A phenylalanine on one of the target's helices, with two methionines and a second phenylalanine nearby, marked the hydrophobic site covered by this 94-residue minibinder. The target was a putative DNA-binding transcriptional regulator from Alphaproteobacteria, possibly just one domain of it. All structures and binding effects described here were computed, not measured.

Target sequence: MRAVTVAGMSMSVFHRRFKAITGLSPLQYQKHIRLHDARRRLITKRSEAATVAYAVGYESVSQFSREYKRLFGAPPRQDAGRQSIVAPAP

Starting binder: SEDERLDRQILKVLDALAELIKSAIAKGKKKAATGAKKYIGIVVGILEKRYGEVPKIRKITEKLKSAVENEPPTKTFLEKSLKYVKQIEKAIMS

Backbone model:
Amino acid sequence: MRAVTVAGMSMSVFHRRFKAITGLSPLQYQKHIRLHDARRRLITKRSEAATVAYAVGYESVSQFSREYKRLFGAPPRQDAGRQSIVAPAP
Amino acid sequence: SEDERLDRQILKVLDALAELIKSAIAKGKKKAATGAKKYIGIVVGILEKRYGEVPKIRKITEKLKSAVENEPPTKTFLEKSLKYVKQIEKAIMS
Repeated sequence: MRAVTVAGMSMSVFHRRFKAITGLSPLQYQKHIRLHDARRRLITKRSEAATVAYAVGYESVSQFSREYKRLFGAPPRQDAGRQSIVAPAP
Repeated sequence: SEDERLDRQILKVLDALAELIKSAIAKGKKKAATGAKKYIGIVVGILEKRYGEVPKIRKITEKLKSAVENEPPTKTFLEKSLKYVKQIEKAIMS
């Protein structure tokens, strides 16, 4: 093994390490953040799916619904109704 | 526990982020600083998701978020960000 000049962490090394630690690329993680924020709004505020989609930065309610379903297993309206019925009062 | 596992994961992310910030400071190049700022913003999202209900950590995270949103990627911004990252690490470990 050759000694290598220590230069600190590069952006590409950080990207790889981020993915190794979290299981997601930085871009994939940003999408997850948006969808988790959306789910919180739908459940806690009982907001309409279209309103929430635009609030978290989607330009298309259809795209929002597809990505939401992919992550949470159900479309936004169905998931929000299920969570609201089951969730206990604080 | 799952919370302890997640805290260890986030500490590893913060260590890597601190090294990225230190490298960007040392390089002194706008491209490196701009890239570091991007990844700081992503990590703020992780911290908000995990520690949004932990007031001590949330308060520091909000300061870091504000810096990301309002400041250009300068050496001053990077030094401030590194300080907040270290404060957050300490708060998680306490």

That phenylalanine was target Phe14. At the start, the binder met it with Ala16, Leu17 and Leu20 from helix 1 and Tyr39 from helix 2, while binder Ile42 and Ile46 lay against target Phe18. Each round mutated the incumbent, the best design so far, and was compared with it.

## Round 1: Lys49 to Gly

Binder Lys49, in helix 2, only grazed target His36 before it became Gly. The modelled interface improved greatly, and the variant became the incumbent. Gly49 lay lightly against target Ile33, Asp37 and Arg40, and binder Glu53 gained a salt bridge to target Lys45. Removing a long, positive side chain near target Arg40 may have let the helices settle together.

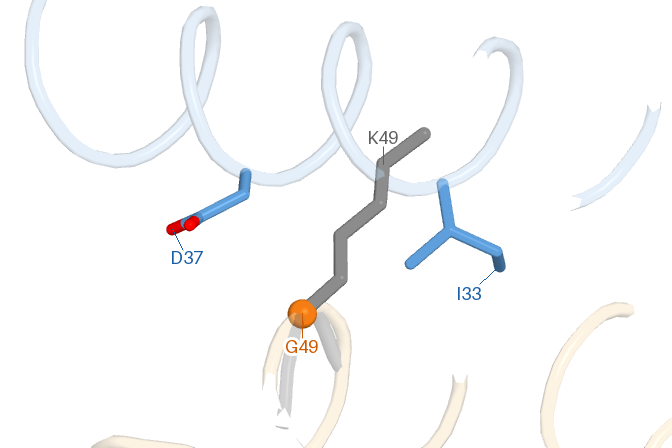
Lys49 to Gly, with the old side chain gray, the new residue orange, and target Ile33 and Asp37 blue. Each close-up shows one of several predicted models, with close polar atoms joined by dashes; the discussion ignores those that don't recur across predictions.

## Round 2: Leu6 to Lys, Lys12 to Arg

In helix 1, Leu6, which rested on target Ile33 and His36, became Lys, and Lys12, against target Ile21, became Arg. The pair was predicted to weaken binding sharply and was dropped. Arg12 still reached Ile21, but Lys6 found no steady partner, and binder Ile10 lost target Tyr29. A charge replacing a hydrophobic contact at position 6 was the likelier cause, though neither mutation was tested alone.

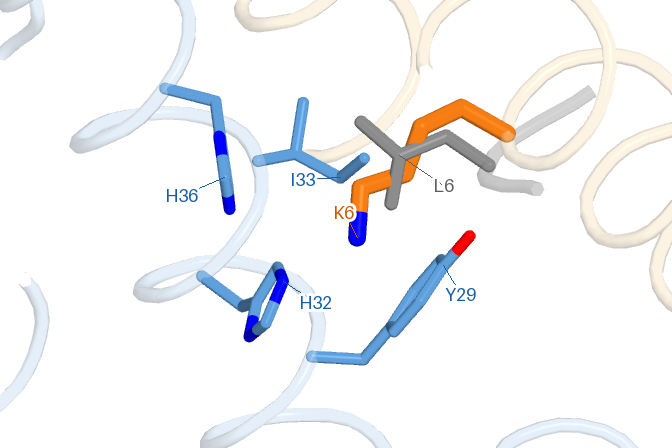
Leu6 to Lys beside target Tyr29, His32, Ile33 and His36.

## Round 3: Val43 to Asn

Val43, a helix 2 residue with no lasting target contact, was mutated to Asn. Predicted binding hardly moved, so Val stayed. Asn43 brushed target Phe14 and Phe18, probably too lightly to matter.

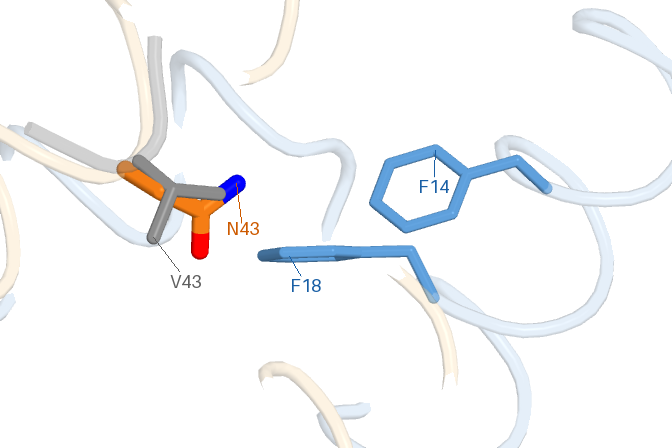
Val43 to Asn near target Phe14 and Phe18.

## Round 4: Glu19 to Asp

Glu19 in helix 1, which touched target Met9 and formed a salt bridge with target Arg17, was shortened to Asp. The modelled interface was about as good as before, and the incumbent stood. Asp19 kept the salt bridge but lost Met9, suggesting that this bit of packing contributed little.

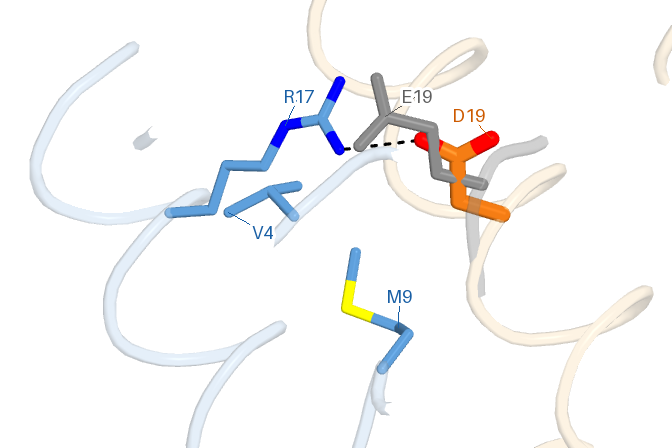
Glu19 to Asp with target Val4, Met9 and Arg17.

## Round 5: Leu6 to Phe, Glu19 to Met

Phe replaced Leu6, the neighbour of target Ile33 and His36, and Met replaced Glu19, the partner of target Met9 and Arg17. Together they were predicted to strengthen binding, and both were carried forward. Phe6 spread across target Tyr29, His32, Ile33 and His36, while Met19 gave up the salt bridge and lay on target Val4 and Met9. A flat ring plausibly suited the aromatic patch around position 6, but this round alone could not divide the credit.

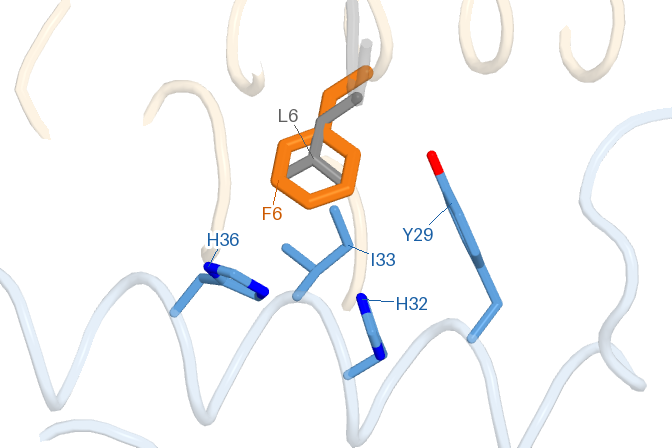
Leu6 to Phe among target Tyr29, His32, Ile33 and His36.

## Round 6: Glu53 to Leu

The loop residue Glu53, salt-bridged to target Lys45, became Leu. This left predicted binding essentially unchanged and was not kept. Leu53 merely skimmed target Arg41. The bridge thus seemed dispensable, and was unlikely to explain the gain in round 1.

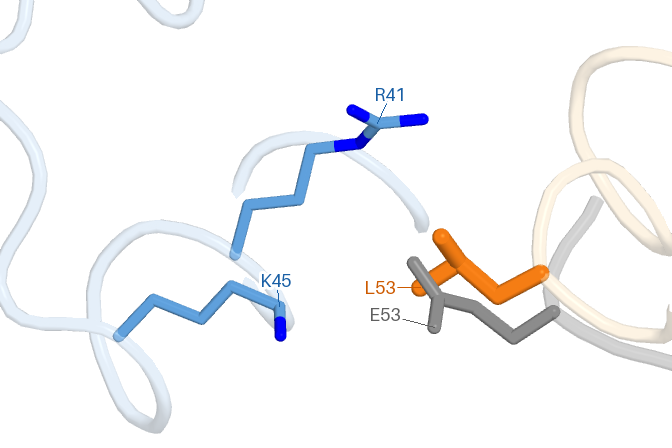
Glu53 to Leu near target Arg41 and Lys45.

## Round 7: Gln9 to Arg, Ala16 to Ile

Gln9, which touched target Ile21 and Thr22 and hydrogen-bonded to target Tyr29, became Arg. Ala16, on target Phe14 and Arg17, became Ile. The modelled interface came out about level, and neither was retained. Ile16 additionally reached target Met9, Phe18 and Ile21, but Arg9 held only Ile21. Binder Glu2, Asp3 and Phe6 also lost target His36, Arg40 and Tyr29, respectively, so gains and losses may have cancelled.

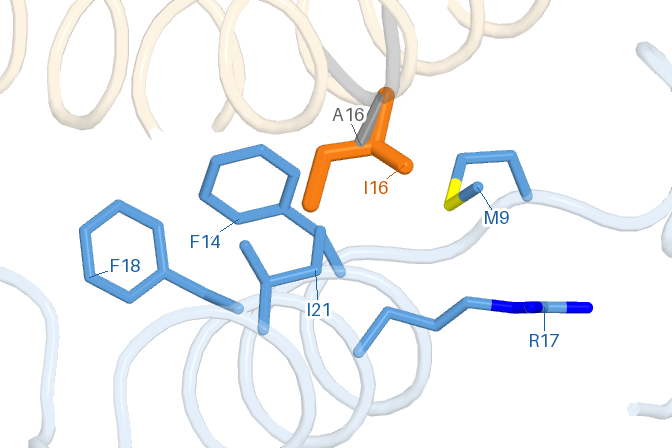
Ala16 to Ile with target Met9, Phe14, Arg17, Phe18 and Ile21.

## Round 8: Lys12 to Arg, Arg50 to Ile

Lys12, against target Ile21, became Arg, while Arg50 in helix 2, just within reach of target Ile33, became Ile. The combination was predicted to diminish binding and was set aside. Arg12 kept its contact and Ile50 sat more firmly on Ile33. The start of helix 1 lost the contacts it had lost without net cost in round 7, so the contacts did not clearly explain the result.

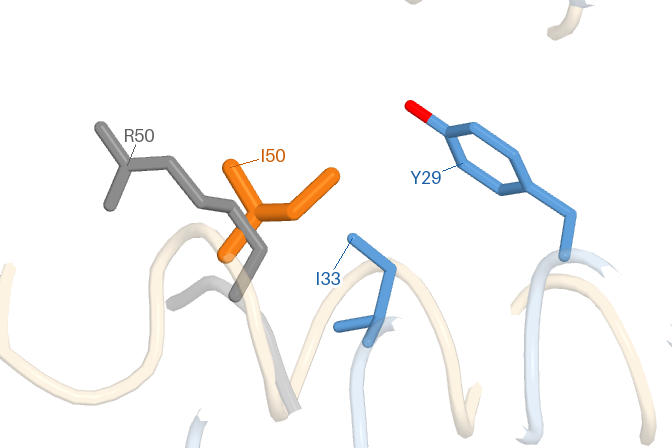
Arg50 to Ile beside target Tyr29 and Ile33.

## Round 9: Leu17 to Arg, Ile42 to Val

Arg replaced Leu17, which leaned on target Phe14. Val replaced Ile42, which met target Pro26 and Leu27 and made a backbone hydrogen bond to target Gln30. The modelled interface deteriorated severely, and the incumbent remained. The variant could not be placed reliably on the target, leaving its contacts unknown. Forcing a charge against Phe14 was a plausible cause, although the smaller Val42 may have contributed.

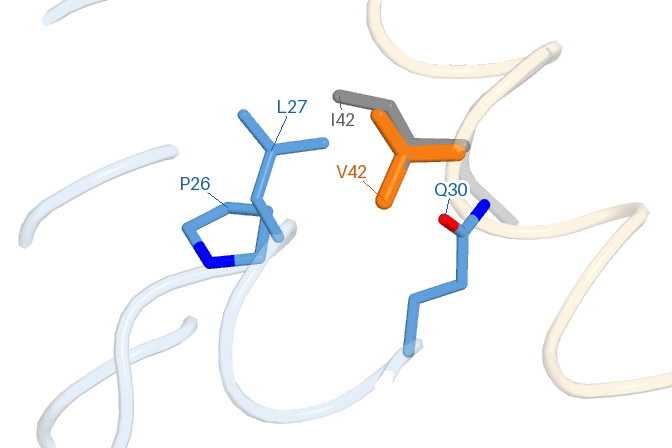
Ile42 to Val, overlaid on the earlier design's pose, with target Pro26, Leu27 and Gln30.

## Round 10: Ile46 to Lys

Ile46 in helix 2, nestled against target Phe18, Tyr29 and Gln30, was changed to Lys. This single mutation was predicted to weaken binding greatly and was discarded. The binder shifted, with Lys46 lying on target Thr22 and Tyr29, and contacts at the start of helix 1 were lost. The aromatic surface there probably needed a nonpolar partner and could not accommodate a charge.

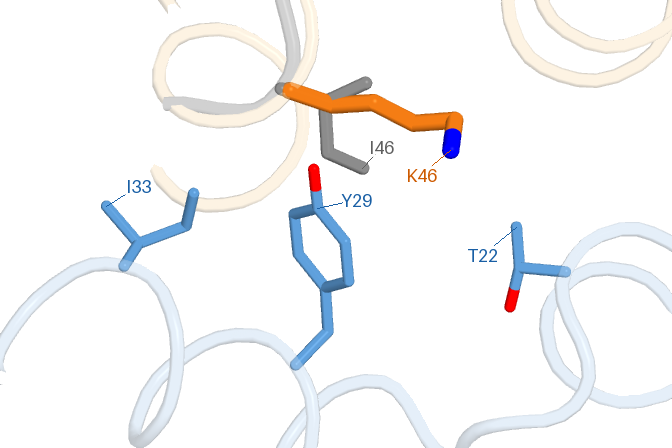
Ile46 to Lys, with the old binder overlaid on the new pose, near target Thr22, Tyr29 and Ile33.

## Round 11: Met19 to Glu

Met19, in contact with target Val4 and Met9, was returned to Glu. No appreciable change in binding was predicted, and Met stayed. Glu19 touched only Met9, and binder Lys22 and Ser23 let go of target Val6. Since this undid half of round 5 at little cost, Phe6 was the likely source of that round's gain.

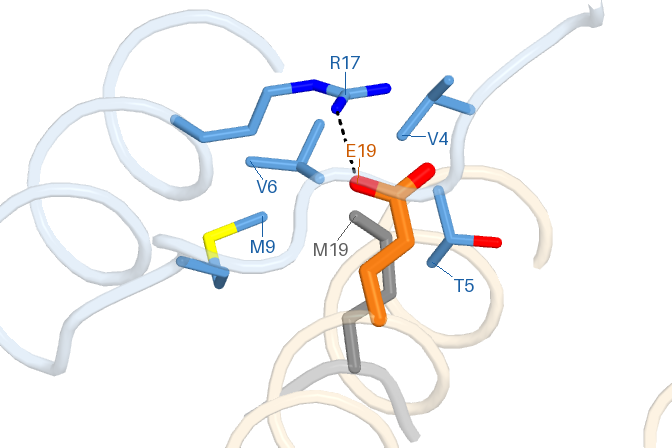
Met19 to Glu with target Val4, Val6, Met9 and Arg17.

## Round 12: Val13 to Ile, Arg50 to Asp

Val13, seated on target Phe18 and Ile21, became Ile, and Arg50, at the fringe of target Ile33, became Asp. A large deterioration of the modelled interface followed, and both were dropped. Ile13 added target Thr22, Asp50 grazed target Tyr29, and the start of helix 1 again lost contacts. Crowding at position 13 or the reversed charge at position 50 could have been responsible.

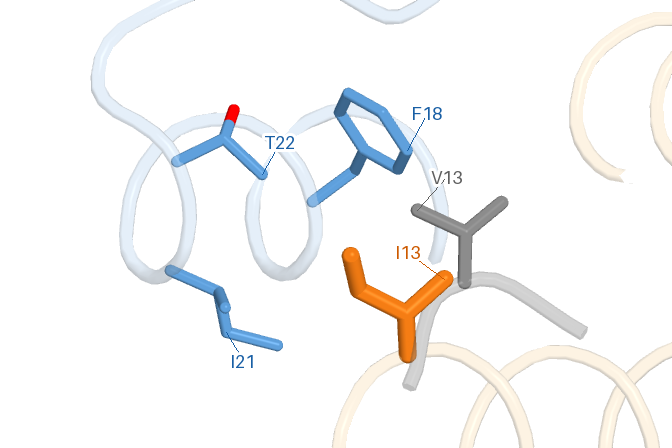
Val13 to Ile against target Phe18, Ile21 and Thr22.

## Round 13: Phe6 to Trp, Ile10 to Tyr, Lys12 to Trp

Phe6, on the patch around target His32 and Ile33, became Trp. Ile10, lightly touching target Tyr29, became Tyr, and Lys12, on target Ile21, became Trp. The trio was predicted to diminish binding drastically and went no further. No dependable pose emerged. Three bulky rings may have overfilled this face of helix 1, but none could be blamed individually.

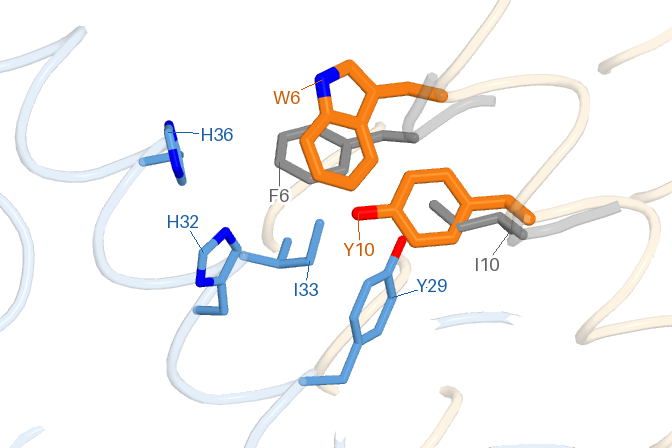
Phe6 to Trp and Ile10 to Tyr, overlaid on the earlier pose, with target Tyr29, His32, Ile33 and His36.

## Round 14: Ser23 to Gly

Ser23, hydrogen-bonded to the backbone of target Val6 and Met9, was reduced to Gly. Predicted binding held roughly steady, and Ser was retained. Gly23 made only faint contact with target Gly8 and Met9. Hydrogen bonds at an interface's edge compete with water, which may explain why these counted for little.

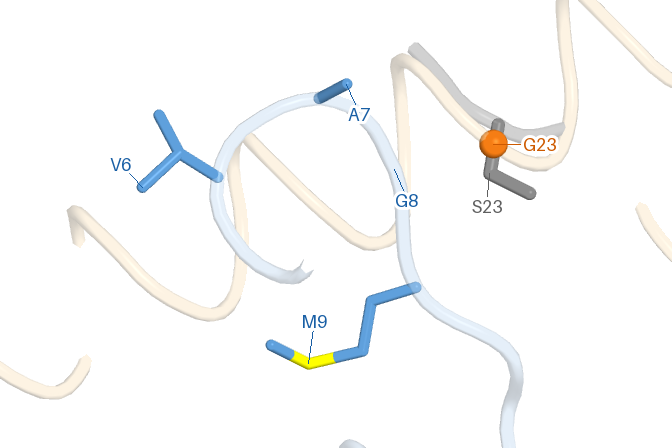
Ser23 to Gly beside target Val6, Ala7, Gly8 and Met9.

## Round 15: Glu2 to Asp, Phe6 to Asn, Lys22 to Gln

Glu2, touching target His36, became Asp. Phe6, covering target Tyr29, His32, Ile33 and His36, became Asn, and Lys22, on target Val6, became Gln. The modelled interface deteriorated greatly, leaving the incumbent in place. Gln22 kept its contact, but neither Asp2 nor Asn6 held the target, and binder Asp3 lost its salt bridge. Losing the ring at position 6 was the leading suspect, though not isolated here.

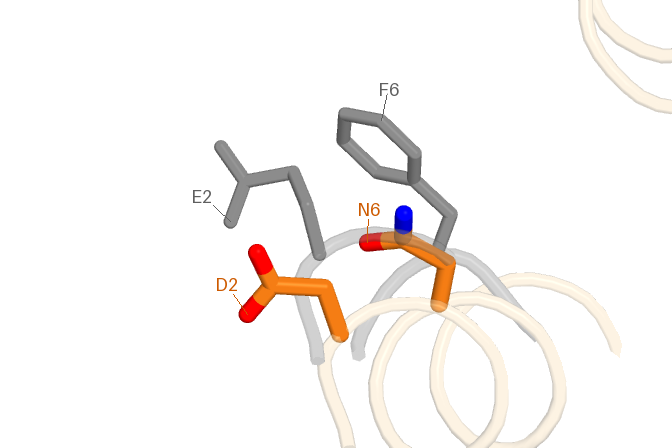
Phe6 to Asn and Glu2 to Asp, with the old binder overlaid on the new pose.

## Round 16: Leu17 to Phe, Leu20 to Trp, Ile42 to Tyr

Leu17, on target Phe14, became Phe. Leu20, on target Met9, Ser10, Met11 and Phe14, became Trp, and Ile42, by target Pro26, Leu27 and Gln30, became Tyr. These mutations were predicted to weaken binding and were not adopted. Phe17 still met target Phe14, but Trp20 lost Met9, Tyr42 kept only Pro26, and binder Ala16 and Met19 lost packing. The larger rings probably fitted this surface less snugly than the aliphatic chains.

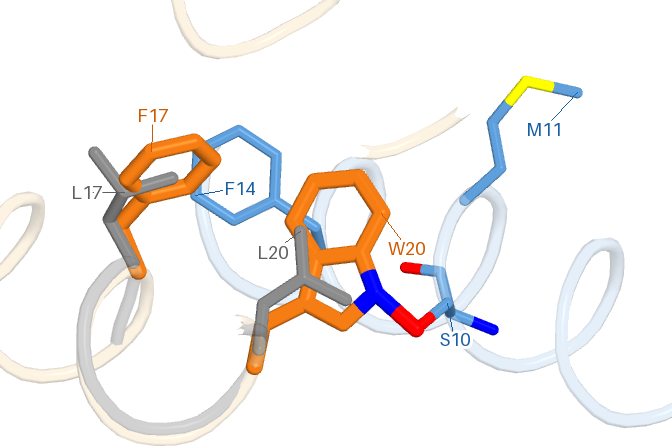
Leu20 to Trp and Leu17 to Phe with target Ser10, Met11 and Phe14.

## Round 17: Gln9 to Pro, Lys12 to Asp, Ala16 to Leu

Gln9, which contacted target Ile21, Thr22 and Tyr29, became Pro. Lys12, on target Ile21, became Asp, and Ala16, on target Phe14 and Arg17, became Leu. The set was predicted to boost binding, and all three entered the incumbent. Leu16 spanned target Met9, Phe14, Arg17 and Phe18, Asp12 stayed on Ile21, and Pro9 only brushed Ile21 and Tyr29. Binder Lys27 gained a hydrogen bond to the backbone of target Met9, while binder Phe6 lost target Tyr29. Fuller packing at position 16 may have helped, but Ile there had brought no net gain in round 7, so side-chain shape or the accompanying mutations probably mattered too.

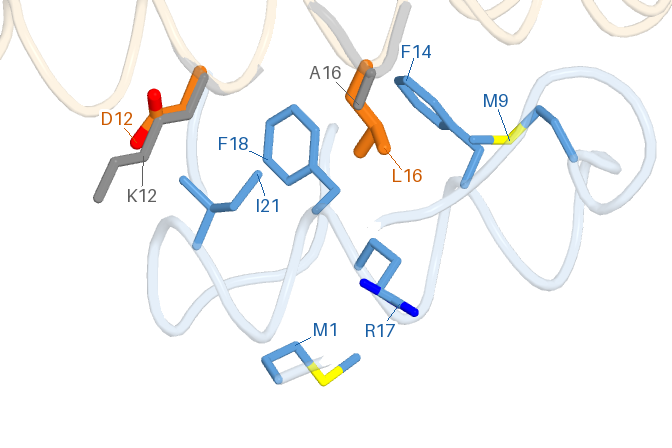
Ala16 to Leu and Lys12 to Asp with target Met9, Phe14, Arg17, Phe18 and Ile21.

## Round 18: Asp3 to Lys

Asp3, which formed a salt bridge with target Arg40, was switched to Lys. The modelled interface deteriorated, so Asp stayed. Lys3 had no stable contact, and binder Phe6 slipped off target His32. Because the bridge had disappeared without net cost in round 7, repulsion from Arg40 may have added to the damage here.

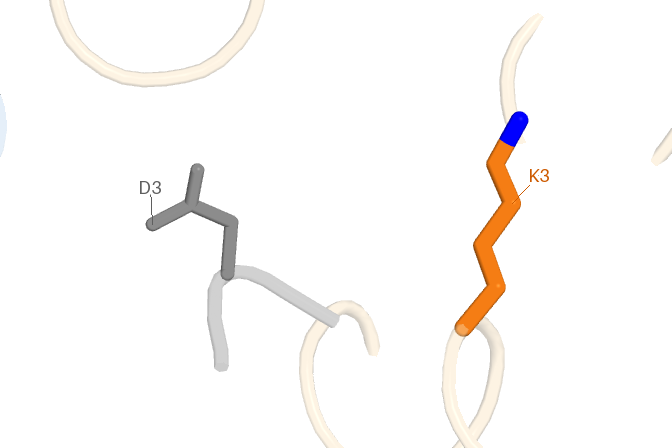
Asp3 to Lys, with the old binder overlaid on the new pose.

## Round 19: Phe6 to Leu

Phe6, by then resting on target His32, Ile33 and His36, was returned to Leu. The reversion was predicted to diminish binding, and Phe was kept. Leu6 reached only Ile33, and a new backbone hydrogen bond from binder Gly49 to target Arg40 did not compensate. This isolated the benefit of Phe6, which likely came from its ring covering the two histidines.

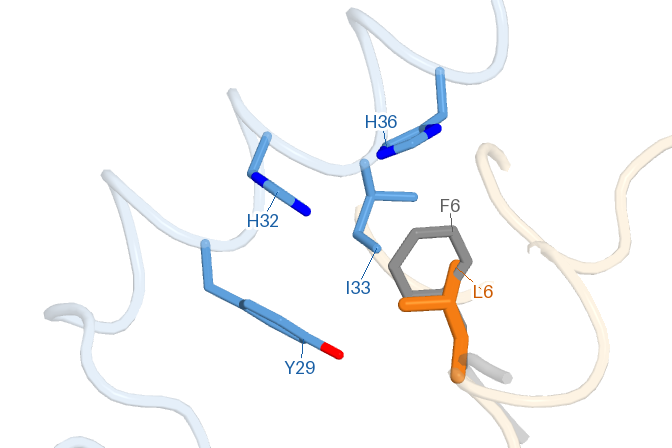
Phe6 to Leu among target Tyr29, His32, Ile33 and His36.

## The resulting design

The best design came from round 17 and was predicted to bind far more strongly than the start. It carried Leu6 to Phe, Gln9 to Pro, Lys12 to Asp, Ala16 to Leu, Glu19 to Met and Lys49 to Gly, and its interface was modelled with confidence.

Final binder: SEDERFDRPILDVLDLLAMLIKSAIAKGKKKAATGAKKYIGIVVGILEGRYGEVPKIRKITEKLKSAVENEPPTKTFLEKSLKYVKQIEKAIMS

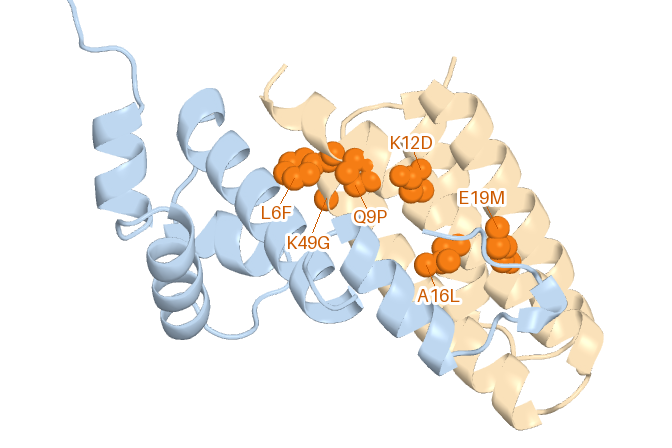
The whole final complex, with the target pale blue, the binder pale orange and side chains differing from the start as orange spheres.

The predictions favored an aliphatic binder face over target Phe14, Phe18 and their neighbours, built from Val13, Leu16, Leu17, Leu20, Ile42 and Ile46 and flanked by Tyr39, which was never varied. Single mutations gave the clearest preferences: Phe over Leu at binder position 6, against target His32, Ile33 and His36; Ile over Lys at 46; Gly over Lys at 49; and Asp over Lys at 3, facing target Arg40. Pro9, Asp12 and Leu16 were favored only as a set. Binder positions 19, 23, 43 and 53 tolerated the substitutions tried.

The predictions disfavored charged or polar replacements at the hydrophobic anchors, most directly at position 46 and, in combined mutations, at 6 and 17. They also disfavored Ile13 paired with Asp50, and adding several large aromatic rings at once to an already packed face.